Q: The target is RPABC3, a subunit of DNA-directed RNA polymerases I, II and III, from Taphrinomycotina: MSESVLLDEIFTVTSVDKQKYQRVSRITAVSGQNDMNLTLDINSQIYPLEKDATFSLQITSNLNSPDLKEAADYIMYGKVYRVEEAKDEKVSVYVSFGGLLMAIEGSHRKLYRLSLDHVYLLLRR

The starting minibinder has 64 residues: MEEITAEEALELAKENELFNEIRNNKGNYYVQIFFESGFDKIAKLKDEEEIEAIKELLEEVLEQ

Structure prediction before any mutation:
Amino acid sequence: MSESVLLDEIFTVTSVDKQKYQRVSRITAVSGQNDMNLTLDINSQIYPLEKDATFSLQITSNLNSPDLKEAADYIMYGKVYRVEEAKDEKVSVYVSFGGLLMAIEGSHRKLYRLSLDHVYLLLRR
Amino acid sequence: MEEITAEEALELAKENELFNEIRNNKGNYYVQIFFESGFDKIAKLKDEEEIEAIKELLEEVLEQ
């Protein structure tokens, strides 16, 4: 994993719920080994995801890699505002993209690169 | 999919703390603005100077 890439995982959508904002949906998703849980707000008018869809999610510190930027169908900029470490090496990370929220739970081994800092979210199908 | 102009979006972003940017691999850059009433507005930006202005505002909001 390059030093700019902080997280790189494949998820399968488990639910899609409309939010109060007409262009926003809240998705839940699980990783391929079912060891990570994601909740993510997206602009579903620009980037629709349906239940059972698979997608790649990357979190990066920058967009300097043209390969990453050219592959991504959807990019948002935000900030990690909370990192919670629990027993048994479980970590929860919370990110805000200008009010759109992300929560991801998984092992420390998967999430340790995420700290209180600015990040890019990159989605690809 | 634009509902407002880039100029309107920039003014609204200055007045609101809840906005984000969305971009894709086709060169599209969007600003989405959220209101307490539950409305959201979106603009597509093409001018690099306007895009940079939004990026600076977003970084300021996120640093708080």

Where does it sit?

A: Its first strand pairs with the target strand around I75, and its second helix lies over target Y77. The site extends to target Y21, R23, N43, I46 and the F97 to L100 loop. All structures and binding changes here are computed predictions, not observations.

Q: What does Y30L, in the binder's second strand, do?

A: It brings a large predicted loss against the parent sequence, meaning the best design so far. Binder Y30 rests against target I46, and leucine may lack the reach and flat face for that contact. This is an inference, as the variant cannot be placed reliably.

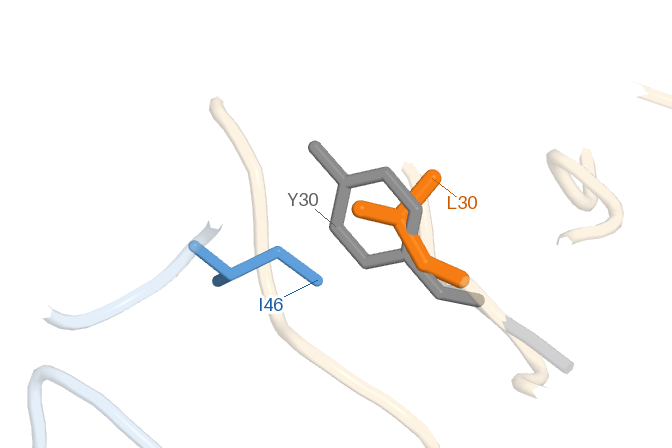
Y30L laid onto the parent's pose beside target I46, with the old side chain gray, the new one orange and the target blue. The close-ups each come from a single predicted structure, whose polar contacts are dashed; the description keeps to bonds found in a majority of the models.

Q: And F34K, further along that strand?

A: Predicted affinity decreases. Binder F34 lies against target Y21 and L100, a greasy patch that probably suits a charged lysine poorly. The variant's own contacts are uncertain.

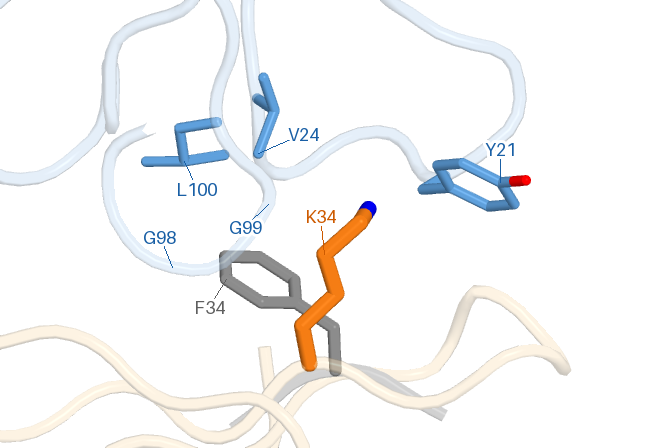
F34K with target Y21, V24, G98, G99 and L100.

Q: How does I22T, in the first strand, fare?

A: It underperforms in silico. Binder I22 touches target N43, I46 and Y74, whereas the smaller, more polar threonine keeps only Y74. Binder N25 also loses its hydrogen bonds to target E70 and A72, and new contacts from binder M1 and L18 apparently do not compensate.

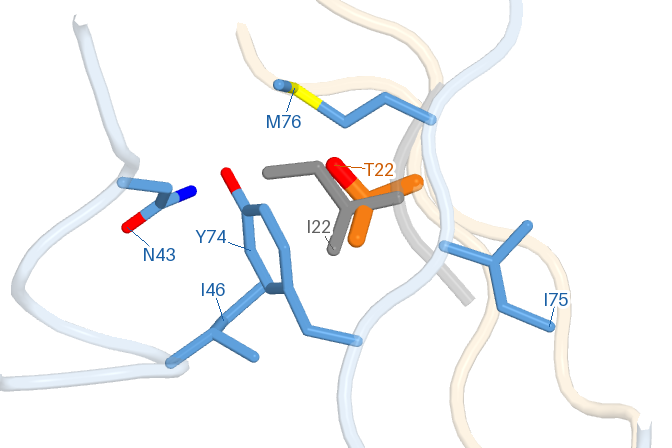
I22T among target N43, I46, Y74, I75 and M76.

Q: What about Q32M, in the second strand?

A: It is expected to reduce affinity. Binder Q32 forms a hydrogen bond with target N43, while methionine only grazes target R23, N43 and I46. The binder shifts and loses the hydrogen bonds to the target backbone at F97 and E70, so the amide may help position it.

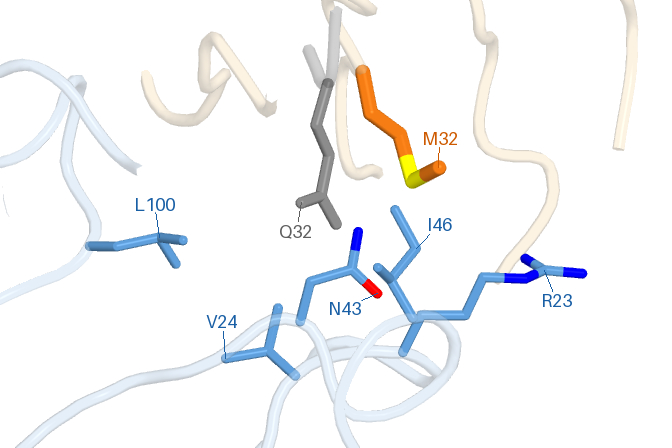
Q32M near target R23, V24, N43, I46 and L100.

Q: What happens with E59Y, in the second helix?

A: The result is a predicted loss. Binder E59 lies against target Y77. A second bulky ring might be awkward there in this parent sequence, but with no dependable placement for the variant, the cause stays open.

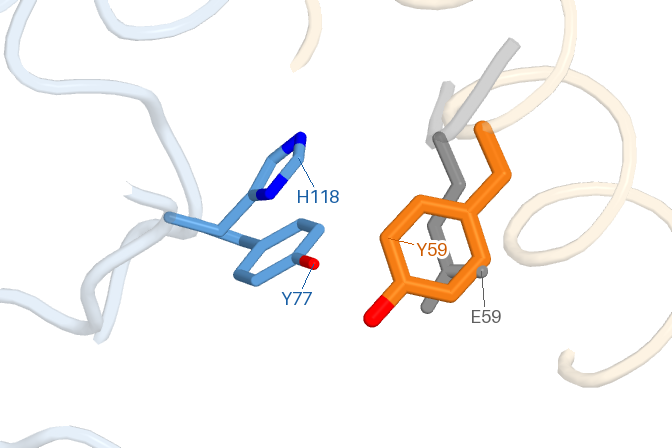
E59Y laid onto the parent's pose, with target Y77 and H118.

Q: And the loop substitution E36S?

A: This design underperforms in silico. Binder E36 only brushes target K20, and the serine variant's position is uncertain. Losing a weak charge attraction could matter, but the contacts do not really explain the result.

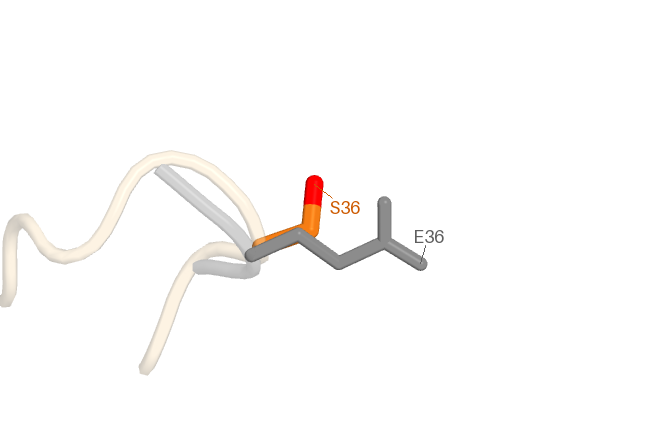
E36S, with no target residue close enough to be drawn.

Q: Back in the second strand, what does F34I give?

A: A large predicted loss, with no trustworthy arrangement of the complex. Isoleucine is hydrophobic but branches near the backbone and has no ring. Target Y21 and L100 therefore seem to need phenylalanine's shape as well as its greasiness.

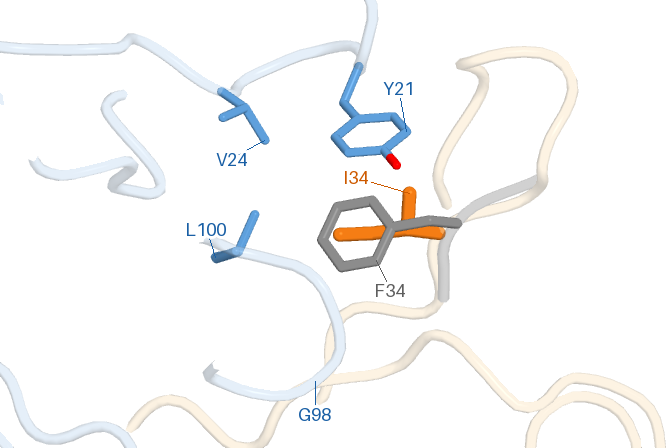
F34I beside target Y21, V24, G98 and L100.

Q: How about I22W, a larger side chain in the first strand?

A: Predicted affinity decreases sharply, and where the binder sits becomes unclear. Tryptophan is probably too big for the space among target N43, I46 and Y74. Taken with threonine, it suggests a need for a medium-sized hydrophobic residue.

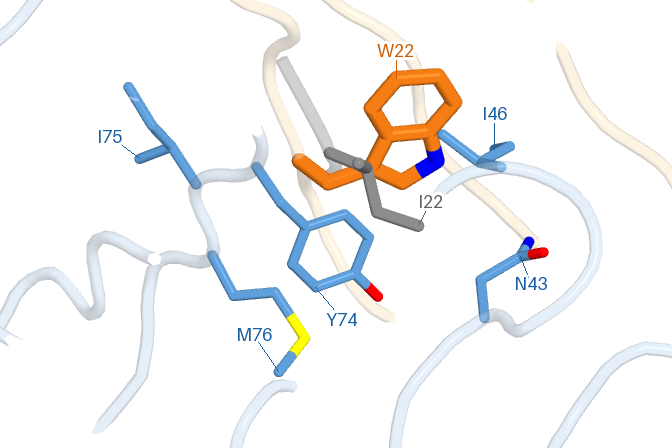
I22W with target N43, I46, Y74, I75 and M76.

Q: What does N25G do, in the loop after that strand?

A: It gives a predicted gain and joins the parent sequence. Glycine gives up asparagine's contacts with target E70 but keeps the backbone hydrogen bond to A72. Binder N24 now meets target D73, and binder E63 forms a salt bridge with target K79. Binder N20 trades its hydrogen bond to target F97 for contact with L100. Glycine's flexibility may let the binder settle more comfortably.

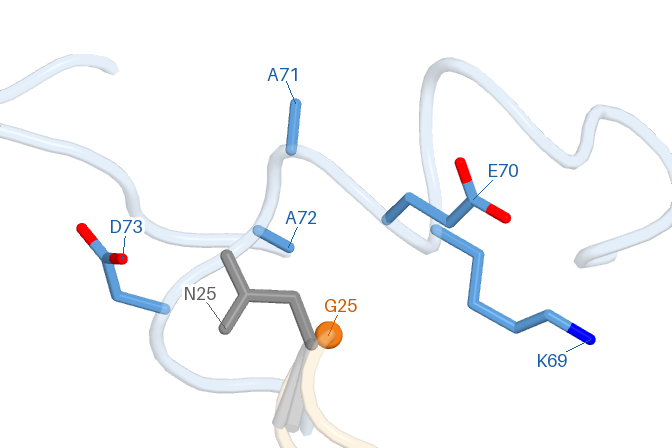
N25G alongside target K69 through D73.

Q: And N20S, in the first strand?

A: Predicted affinity increases greatly, and the substitution is carried forward with N25G. Where asparagine only leans on target L100, serine keeps that contact and forms hydrogen bonds with the backbone of F97, G99 and L100. Binder F19 switches its backbone bond from target G98 to G99, and binder I22 reaches target M76. The short hydroxyl side chain seems to fit this target loop better than the longer amide.

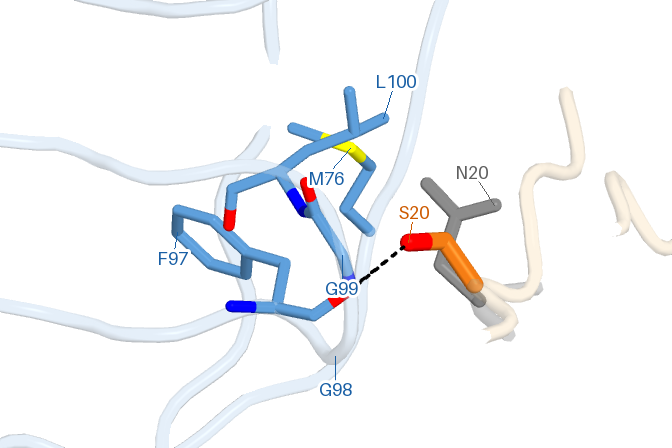
N20S with target M76 and F97 through L100.

Q: On that parent sequence, how does F34V do?

A: It underperforms badly in silico and cannot be placed with confidence. Binder F34 now covers target Y21, G99 and L100. Valine, smaller even than isoleucine, presumably cannot span that surface.

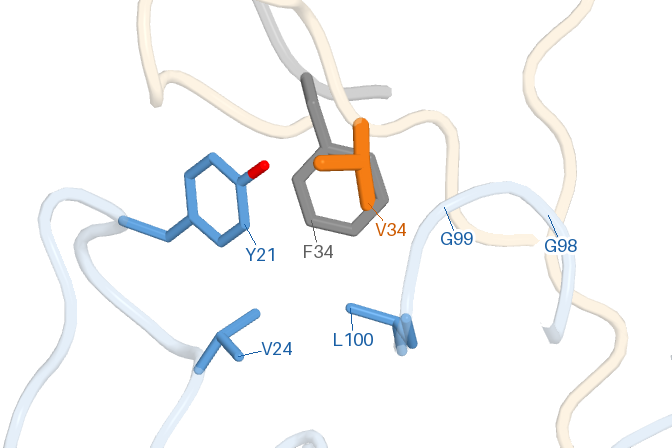
F34V near target Y21, V24, G98, G99 and L100.

Q: What about L62H, late in the second helix?

A: It is expected to reduce affinity substantially. Binder L62 nestles among target Y77, G78, K79, S96 and H118. Histidine gains a hydrogen bond to H118 but touches only that residue and Y77, and binder F19 loses its backbone bond to target G99. The new polar bond appears a poor exchange for leucine's broad fit.

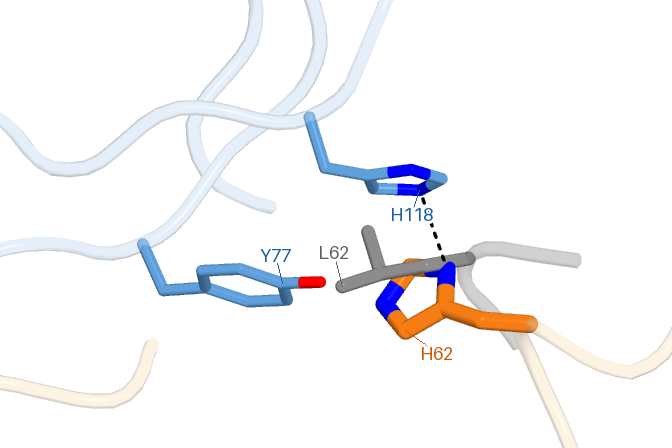
L62H with target Y77 and H118, the old binder laid onto the new pose.

Q: And Q32L, in the second strand?

A: The predicted loss is large, and the bound arrangement is uncertain. Like methionine, leucine cannot reproduce glutamine's hydrogen bond to target N43, which points to a need for a polar partner here.

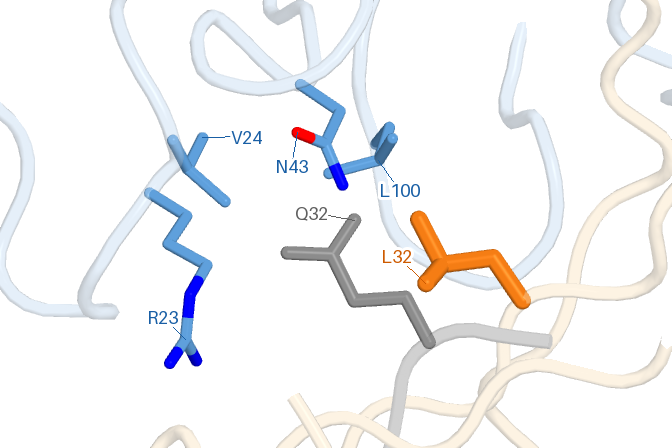
Q32L beside target R23, V24, N43 and L100.

Q: What comes of E63K, near the binder's C-terminus?

A: Predicted affinity decreases steeply. Binder E63 has a salt bridge to target K79 and a hydrogen bond to H118, while lysine hardly reaches either. Reversing the charge probably turns attraction to K79 into repulsion.

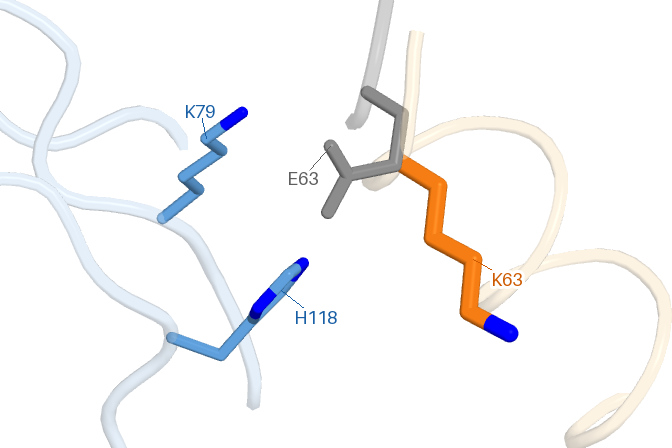
E63K with target K79 and H118.

Q: How does F39E, in the third strand, compare?

A: It outperforms the parent sequence in silico and is kept. Both side chains only skim target Y21, so direct contact does not explain it. Elsewhere, binder E48 gains a salt bridge with target K69, and binder R23 and K55 meet target L63 and Y77, respectively. Some contacts go, including binder E59's hydrogen bond to target Y77. The benefit may be indirect.

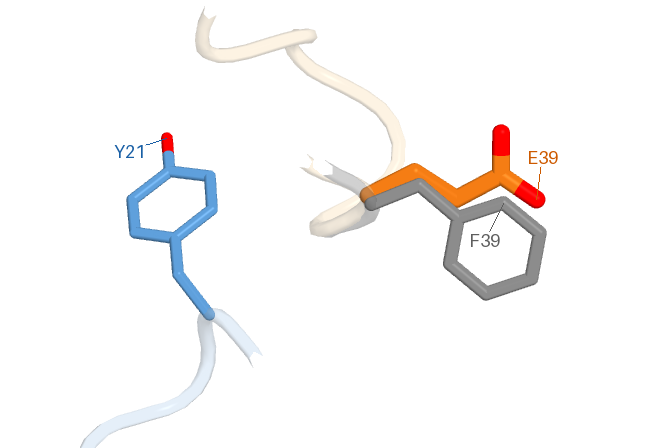
F39E next to target Y21.

Q: What does I22G do to the first strand's fit?

A: It causes a large predicted loss. Binder I22 fills the space among target N43, I46, Y74 and M76, whereas glycine makes only faint contact with I75 and M76, probably leaving a cavity. Binder R23 and N24 also lose touch with target L63 and D73.

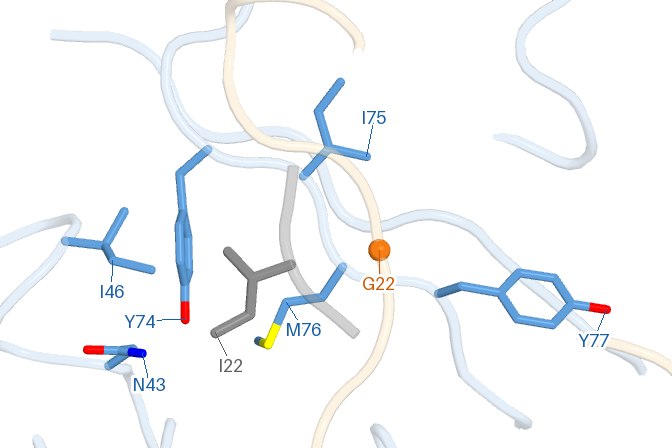
I22G among target N43, I46 and Y74 through Y77.

Q: And E59Y on the current parent sequence?

A: Predicted affinity is essentially unchanged, so E59 stays. Glutamate touches target Y77 and H118; tyrosine keeps only H118, while binder F34 picks up target V24. Given the predicted loss on the starting sequence, this substitution's effect seems to depend on the rest of the interface.

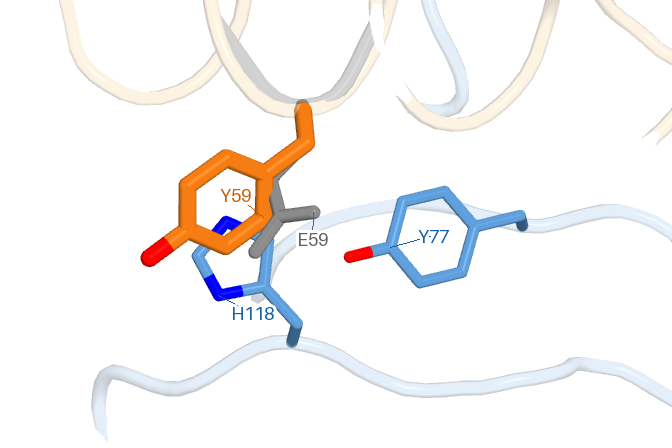
E59Y beside target Y77 and H118.

Q: Which design ranks highest overall?

A: N20S+N25G+F39E, with a large predicted gain over the start and a confidently modelled interface: MEEITAEEALELAKENELFSEIRNGKGNYYVQIFFESGEDKIAKLKDEEEIEAIKELLEEVLEQ

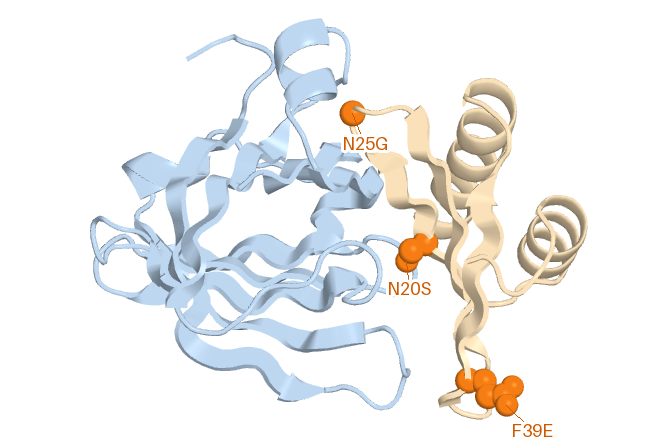
The whole final complex, with the target pale blue, the binder pale orange and the side chains that differ from the start as orange spheres.

Q: So what does this target want from a binder?

A: The predictions favor a strand and adjoining loop whose backbone pairs with target G99, I75 and A72. Along that stretch, they prefer a small hydroxyl at binder position 20, a medium-sized hydrophobic isoleucine at 22 and glycine at 25. On the second strand, they favor aromatic rings at 30 and 34, facing target I46 and the Y21/L100 patch, and an amide at 32 for target N43.

Near the binder's end, they favor leucine at 62 and an acid at 63 opposite target K79. Glutamate is also preferred at 36 and 39, for less clear reasons. The changes to avoid, by these predictions, are removing the rings at 30 or 34, shrinking or enlarging 22, making 32 hydrophobic, putting histidine at 62 and reversing the charge at 63.